# Fitting a Helical Minibinder to a Bacterial Nucleotidyltransferase

A phenylalanine sits on a surface helix of the target, a bacterial nucleotidyltransferase. With nearby valine, alanine and leucine side chains it forms a nonpolar strip bordered by charged residues. An 84-residue minibinder meets this surface with its second and third helices.

Target sequence: MILNTDHLRRCIRTMQSSLTLYEQAESESIDQEVFRNAIVKGYELTQETAFKLLKKALRDFGHGAKKLDATPIKEILRLAATHGLMTLEEVERWFAYRDNRNSTAHDYGEGFAKETLVLLPGFIADVTRLEAMLRERFGEKDDNAQA

Starting binder sequence: QKKRRRRDDDDDDDDDDDDDDDDDDEDDDEDFLEYLAEKIEKFISLAEMLYKLRKKGGGGDDDEADKLLKELHKEFRKLARRRQ

Predicted starting complex, target first:
């Protein structure tokens, strides 16, 4: 199977740009609010994109796609560790990223965004590592890339 | 050593409908995620442009830049809520 991770790489770049712009914006400005909200949505999108790719990768280990879709994300992460796609330490950090997600029912509240901002540098590093692993093992053109 | 792309004209898919049905579902979700990623990227680029204009203008036509940014923000919030 071949995975295309270009989407995930784009998400990562956009989050890095959003973080830089957020840090440059004046405190309490509309610009800072806009960039903060982009970070929050980008964080959710990046996780959704990463989890979809990870589920696709797990199909190479004999797991059915319907079963994987019915499996909670934390179990997906454990399964990835079982197959050597992530370390247990990475899984624990990804648990925190998953738990950090909140409903958007209250707009993009400052409290939710602050918690996300604390996790964001670690998340960017971890999702960058995950993207690289997925591209190396399942990327296009190399059916023996893992040899 | 010529590799084949997609060798699934076999009947392994008869086993169950995991791949076909889930690929269809995942394709819809992937299309939406791809669309959303592109919209966010363009939204950020435009918001960055408006931010830089306001810094350069020193308060010149901040009302128009503010209006555009608020409209962009409103459209972004609509986009962010569509999955839910």
């Amino acid at each position: 199977m071949i995975l295309n991770t270009d989407h995930l790489r784009r998400c990562i770049r956009t989050m890095q740009s959003s973080l830089t712009l957020y840090e440059q914006a004046e405190s309490e400005s509309i610009d800072q609010e806009v960039f903060r909200n982009a970070i929050v949505k980008g964080y959710e999108l990046t996780q959704e994109t990463a989890f979809k790719l990870l589920k696709k990768a797990l199909r190479d280990f004999g797991h059915g796609a319907k079963k994987l879709d019915a499996t909670p994300i934390k179990e997906i992460l454990r399964l990835a560790a079982t197959h050597g796609l992530m370390t247990l330490e990475e899984v624990e950090r990804w648990f925190a990223y998953r738990d950090n997600r909140n409903s958007t029912a209250h707009d993009y509240g400052e409290g939710f965004a602050k918690e996300t901002l604390v996790l964001l540098p670690g998340f960017i590093a971890d999702v960058t590592r995950l993207e690289a692993m997925l591209r190396e093992r399942f990327g296009e053109k190399d059916d023996n890339a893992q040899a | 050593q010529k590799k084949r792309r997609r060798r699934d004209d076999d009947d392994d898919d008869d086993d169950d409908d995991d791949d076909d049905d889930d690929d269809d579902d995942e394709d819809d979700d992937e299309d939406f995620l791809e669309y959303l990623a592109e919209k966010i990227e363009k939204f950020i680029s435009l918001a960055e442009m408006l931010y830089k204009l306001r810094k350069k203008g020193g308060g010149g036509d901040d009302d128009e830049a503010d209006k555009l940014l608020k409209e962009l923000h409103k459209e972004f919030r609509k986009l962010a809520r569509r999955r839910q």

All structures and binding effects described here come from calculation rather than experiment. Each trial makes substitutions in the parent, the best design so far, and is compared with it.

## The second helix and its charged borders

Trial 1 changes binder alanine 37 to glutamine and leucine 69 to methionine. Ala37, on the second helix, only grazes the target's His7, Cys11 and Leu45; Leu69, on the third, rests against target Ile30, Asp31 and Val34.

The pair is predicted to boost binding, and the variant becomes the parent. Gln37 fits against the residues alanine grazed and hydrogen-bonds to the target's Thr14 and Arg10 backbone, while Met69 keeps target Ile30 and Val34. Filling a gap with a polar side chain is a plausible cause, although neither substitution is tested alone.

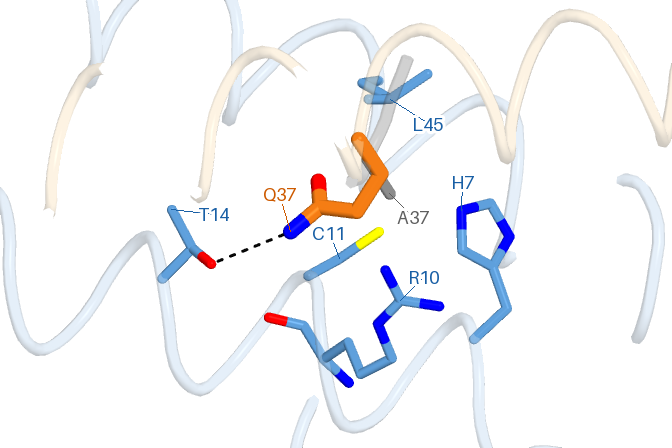
Binder alanine 37 to glutamine, with the old side chain gray, the new one orange, and target His7, Arg10, Cys11, Thr14 and Leu45 blue. Only one of the repeated predictions is pictured each time, with dashes for its possible hydrogen bonds; only those that persist from model to model count as bonds in the text.

Trial 2 changes binder glutamate 38 to arginine and arginine 83 to tyrosine. Glu38 brushes target Arg10, and Arg83, in a loop, lightly meets target Lys41, Glu44 and Ala105. The combination is predicted to be neutral, so the parent stays. Arg38 lies against target Arg10, where repulsion may offset the added contact, and Tyr83 only skims target Lys41.

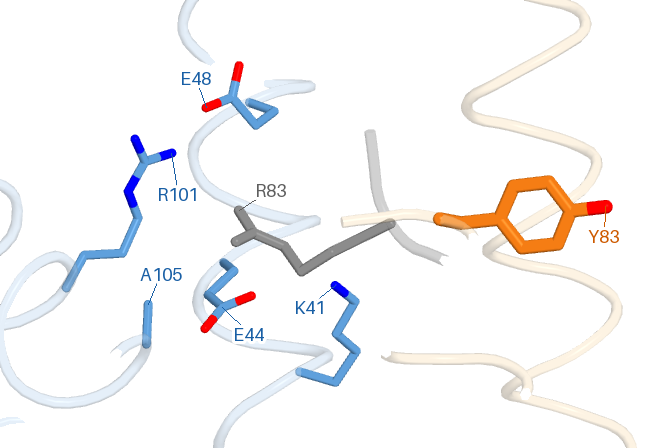
Binder arginine 83 to tyrosine, near target Lys41, Glu44 and Ala105.

Trial 3 changes binder glutamate 30 to lysine, glutamate 41 to isoleucine and tyrosine 51 to arginine. The glutamates form salt bridges with target Lys56 and Arg10, respectively. Tyr51 nestles among target Leu21, Gln24, Ala25, Asp31 and Phe35, hydrogen-bonding to the Gln24 backbone.

These substitutions are expected to hurt greatly and are discarded. The variant cannot be placed reliably on the target, so its contacts are unknown. Reversing one paired charge, removing another or losing the aromatic ring could each be responsible.

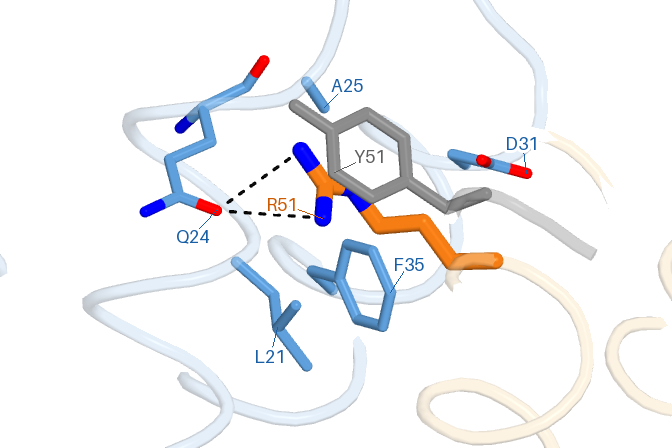
Binder tyrosine 51 to arginine, with target Leu21, Gln24, Ala25, Asp31 and Phe35.

## Across both contact helices

Trial 4 changes binder glutamate 34 to arginine and histidine 73 to asparagine. Glu34 leans on target His7; His73 contacts target Ile30, Glu33 and Val34 and hydrogen-bonds to Asn37.

The variant comes out ahead in the prediction and replaces the parent. Arg34 still meets target His7, while Asn73 hydrogen-bonds to both Glu33 and Asn37 of the target. A compact amide, able to donate and accept hydrogen bonds, may suit this polar spot, but the arginine could also contribute.

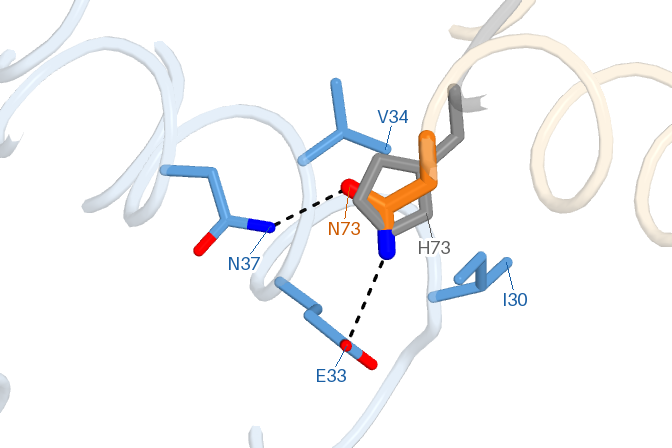
Binder histidine 73 to asparagine, with target Ile30, Glu33, Val34 and Asn37.

Trial 5 changes binder glutamine 37 to leucine and alanine 80 to arginine. Gln37 touches target His7 and Cys11 and hydrogen-bonds to Thr14; Ala80 sits against target Lys41. Predicted binding is about the same, and neither is kept. Leu37 trades the hydrogen bond for added packing against target Arg10 and Leu45, perhaps an even exchange, while Arg80 scarcely reaches target Lys41.

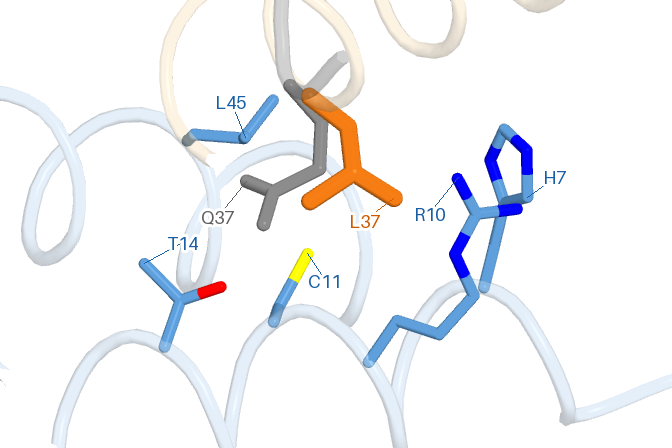
Binder glutamine 37 to leucine, with target His7, Arg10, Cys11, Thr14 and Leu45.

Trial 6 changes binder aspartate 29 to leucine, isoleucine 40 to methionine and alanine 47 to glutamate. Asp29 grazes target Lys52, Ile40 meets target Lys41, and Ala47 lies against target Phe35.

The set is predicted to diminish binding sharply and is dropped. No dependable model of the complex emerges. Forcing a charged glutamate against the phenylalanine ring is a reasonable suspect, since burying a carboxylate strips away its water, but the other substitutions cannot be cleared.

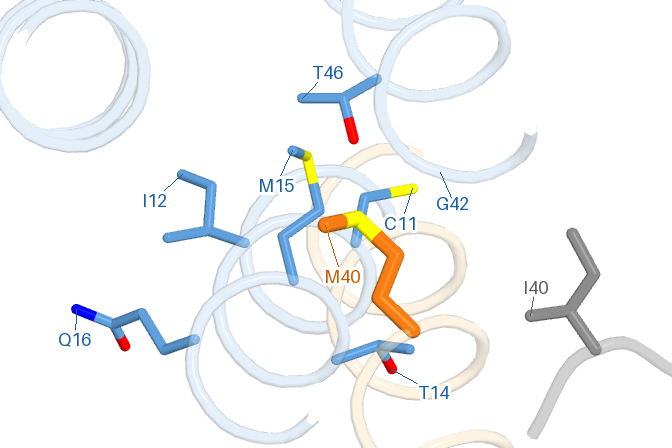
Binder isoleucine 40 to methionine, with the variant laid onto the parent's pose, near target Cys11, Thr14, Met15 and Gly42.

## The polar rim and the tail

Trial 7 changes binder aspartate 29 to glutamine, lysine 70 to arginine and arginine 82 to glutamine. Asp29 has only marginal contact with target Lys52, Lys70 rests on target Ile30, and Arg82 has no consistent partner.

Together they are predicted to be beneficial, and all pass into the parent. Gln29 hydrogen-bonds to target Lys52, Arg70 stays on target Ile30, and Gln82 remains free. The longer reach at position 29 may explain the gain, though its share is not isolated.

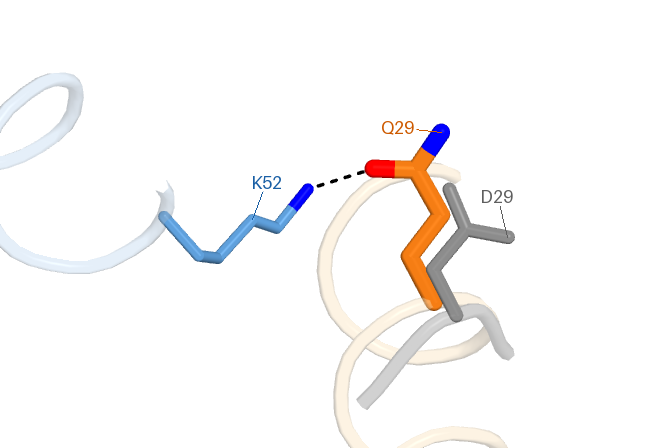
Binder aspartate 29 to glutamine, beside target Lys52.

Trial 8 changes binder glutamine 84 to asparagine, at a chain end with no lasting target contact. The prediction is essentially unchanged, and the parent stands. Asn84 is equally unengaged, which probably explains why shortening it matters little.

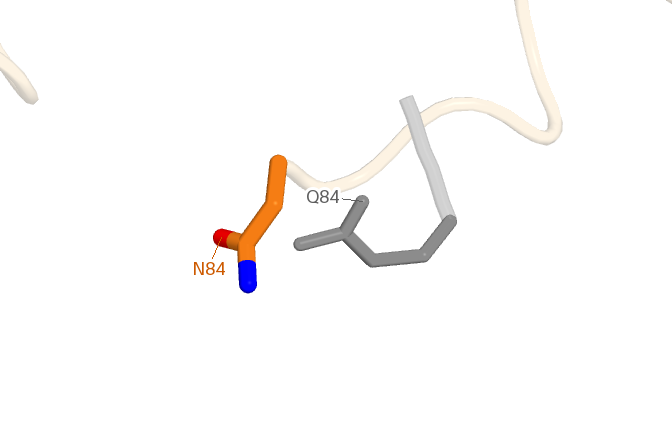
Binder glutamine 84 to asparagine, with the old binder laid onto the new pose and no target residue close enough to draw.

Trial 9 changes binder glutamine 29 to glutamate, replacing the amide that hydrogen-bonds to target Lys52. The variant comes out level in the prediction and is not adopted. Glu29 lies along that lysine and forms a salt bridge with it. At this side-chain length, a charged partner apparently serves about as well as a neutral one.

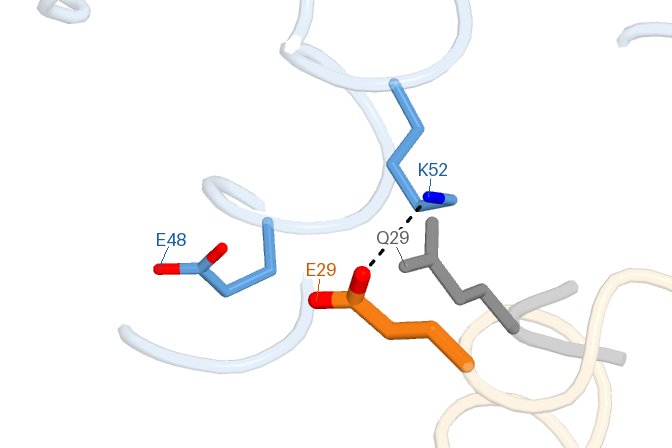
Binder glutamine 29 to glutamate, with target Glu48 and Lys52.

Trial 10 changes binder arginine 54 to tyrosine. Arg54 forms a salt bridge with target Asp31. The substitution is predicted to be strongly deleterious, so arginine stays. The variant's placement is too uncertain to assign contacts, but here the loss traces to a single position. Tyrosine cannot supply the positive charge, suggesting that the salt bridge is an anchor, although the ring may also fit poorly.

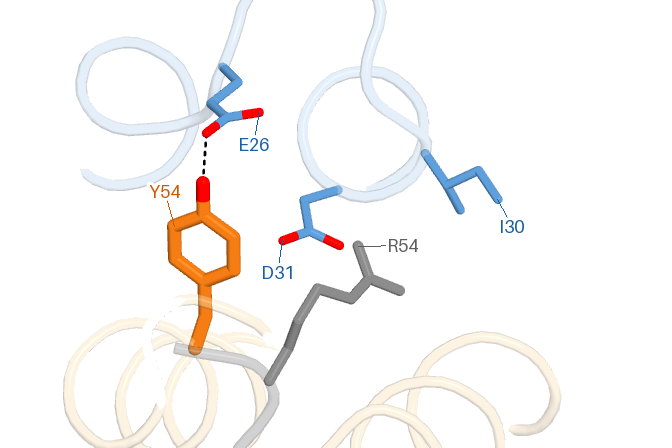
Binder arginine 54 to tyrosine, with target Glu26, Ile30 and Asp31.

## The nonpolar center

Trial 11 changes binder isoleucine 40 to leucine and alanine 80 to methionine. In the parent's model, Ile40 contacts target Lys41 and Ala80 contacts target Tyr108.

This pair is expected to help and is carried forward. Leu40 spreads over target Thr14, Ala38, Lys41 and Leu45, and Met80 reaches target Asn37, Val40 and Lys41. Leucine branches farther from the backbone than isoleucine, and methionine is long and flexible, so either or both may fill the space more snugly.

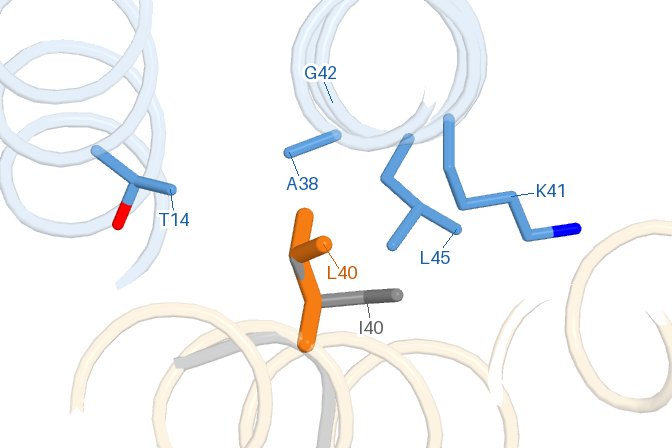
Binder isoleucine 40 to leucine, with target Thr14, Ala38, Lys41, Gly42 and Leu45.

Trial 12 changes binder phenylalanine 43 to leucine. Phe43 presses against target Val34 and Ala38. The substitution is predicted to boost binding and joins the parent. Leu43 makes no persistent target contact, so its own contacts do not explain the result. Removing the ring may let the third helix settle: binder Asn73 gains packing with target Ile30 and Glu33, and binder Phe76 gains target Val34 while losing Lys41.

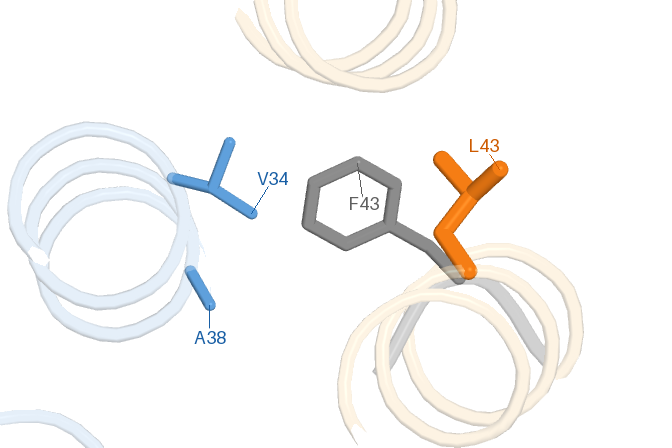
Binder phenylalanine 43 to leucine, with target Val34 and Ala38.

Trial 13 changes binder alanine 47 to glycine, removing the methyl group that meets target Phe35. It is expected neither to help nor to hurt, and alanine is retained. Gly47 hardly touches the ring, suggesting that this small contact contributes little.

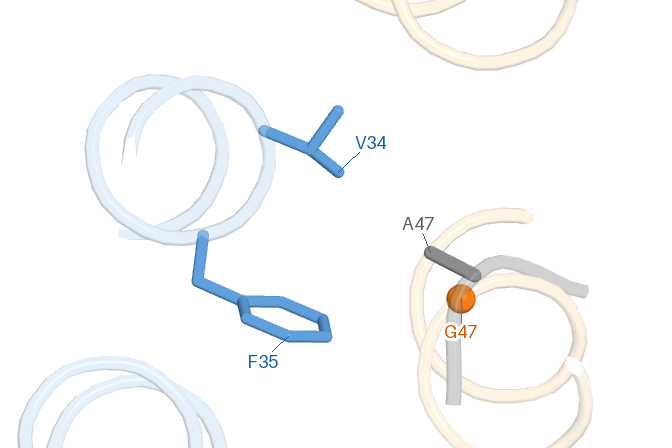
Binder alanine 47 to glycine, with target Val34 and Phe35.

## The acidic stretch of the second helix

Trial 14 changes binder aspartate 18 to tyrosine. Asp18 just brushes target Lys66. The effect is predicted to be neutral, leaving the parent in place. Tyr18 finds no stable partner, probably because it lies too far out on the periphery.

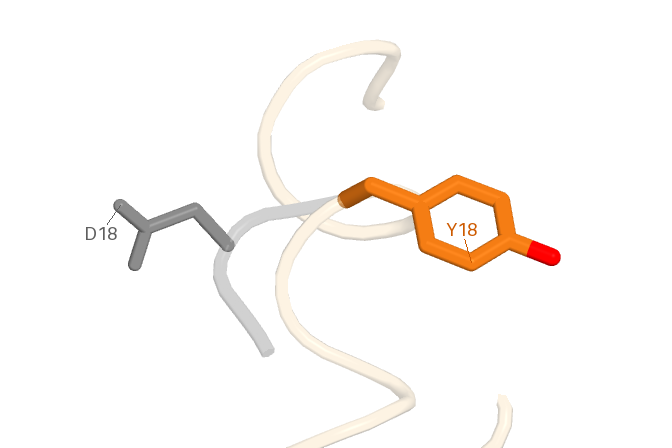
Binder aspartate 18 to tyrosine, with the old binder laid onto the new pose and no target residue near enough to show.

Trial 15 changes binder aspartate 19 to glutamate. Asp19 also makes glancing contact with target Lys66. Variant and parent are about even in the prediction, so the parent continues. Despite its extra length, Glu19 does not hold on to the target.

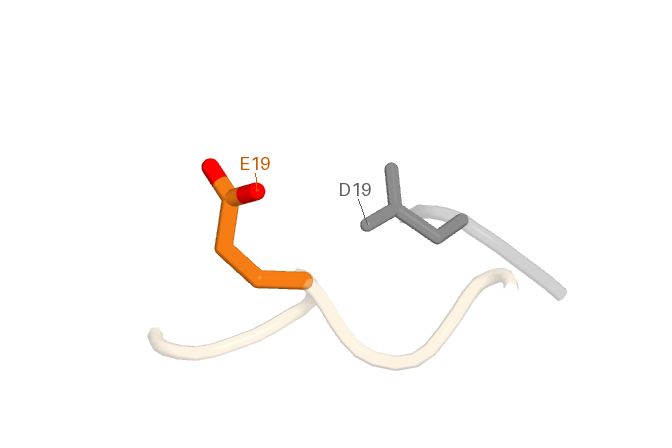
Binder aspartate 19 to glutamate, with the old binder laid onto the new pose and no target residue within drawing range.

Trial 16 changes binder aspartate 19 to glutamate, aspartate 22 to alanine and glutamine 84 to asparagine. Asp19 grazes target Lys66, Asp22 rests against it, and Gln84 skims target Glu44 in this parent.

The set is predicted to be neutral and is not retained. Glu19 lightly meets target Arg59 and Ala65, Ala22 keeps only faint contact with target Lys66, and Asn84 is free. Binder Arg83 gains a salt bridge to target Glu44. These peripheral changes may be minor or may cancel.

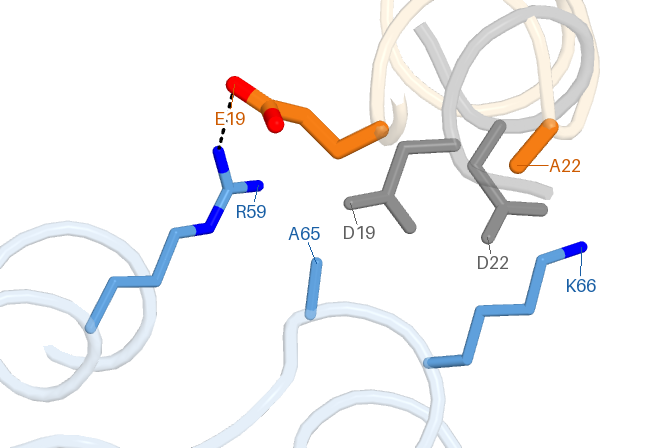
Binder aspartate 19 to glutamate and aspartate 22 to alanine, with target Arg59, Ala65 and Lys66.

## The whole interface

The best design is the variant from trial 12, which comes out far ahead of the start in the prediction and has a confidently modelled interface. It carries Gln29, Arg34, Gln37, Leu40, Leu43, Met69, Arg70, Asn73, Met80 and Gln82.

Final binder sequence: QKKRRRRDDDDDDDDDDDDDDDDDDEDDQEDFLRYLQEKLEKLISLAEMLYKLRKKGGGGDDDEADKLMRELNKEFRKLMRQRQ

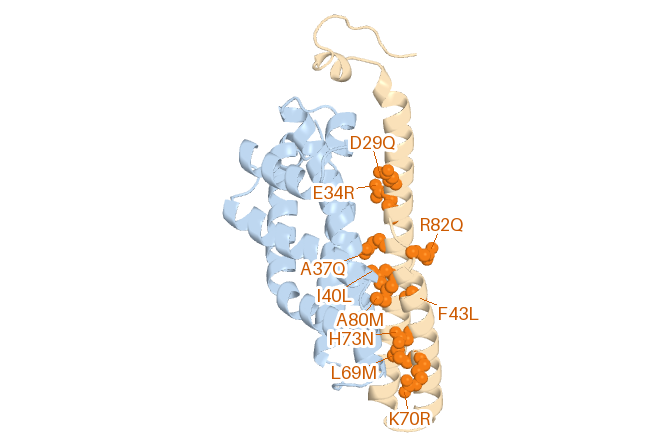
The final complex, with the target pale blue, the binder pale orange and side chains that differ from the start as orange spheres.

At the center, the predictions favor nonpolar packing: binder Leu40, Phe76 and Met80 cover the target helix from Val34 to Lys41, and leucine is preferred to phenylalanine at binder position 43. Around the center, favored designs carry amides: Asn73 for target Glu33 and Asn37, Gln37 for target Thr14, and Gln29, or equally glutamate, for target Lys52. Most of these substitutions arrive in groups, so their individual worth is uncertain.

The clearest predicted requirement is to keep binder Arg54 opposite target Asp31. Less directly, the predictions favor keeping aromatic Tyr51 and a small residue at position 47 beside target Phe35, along with binder Glu30 and Glu41 facing target Lys56 and Arg10. They argue against breaking those charge pairs or placing charge against the phenylalanine, and show no gain from the substitutions tried at binder positions 18, 19, 22 and 84.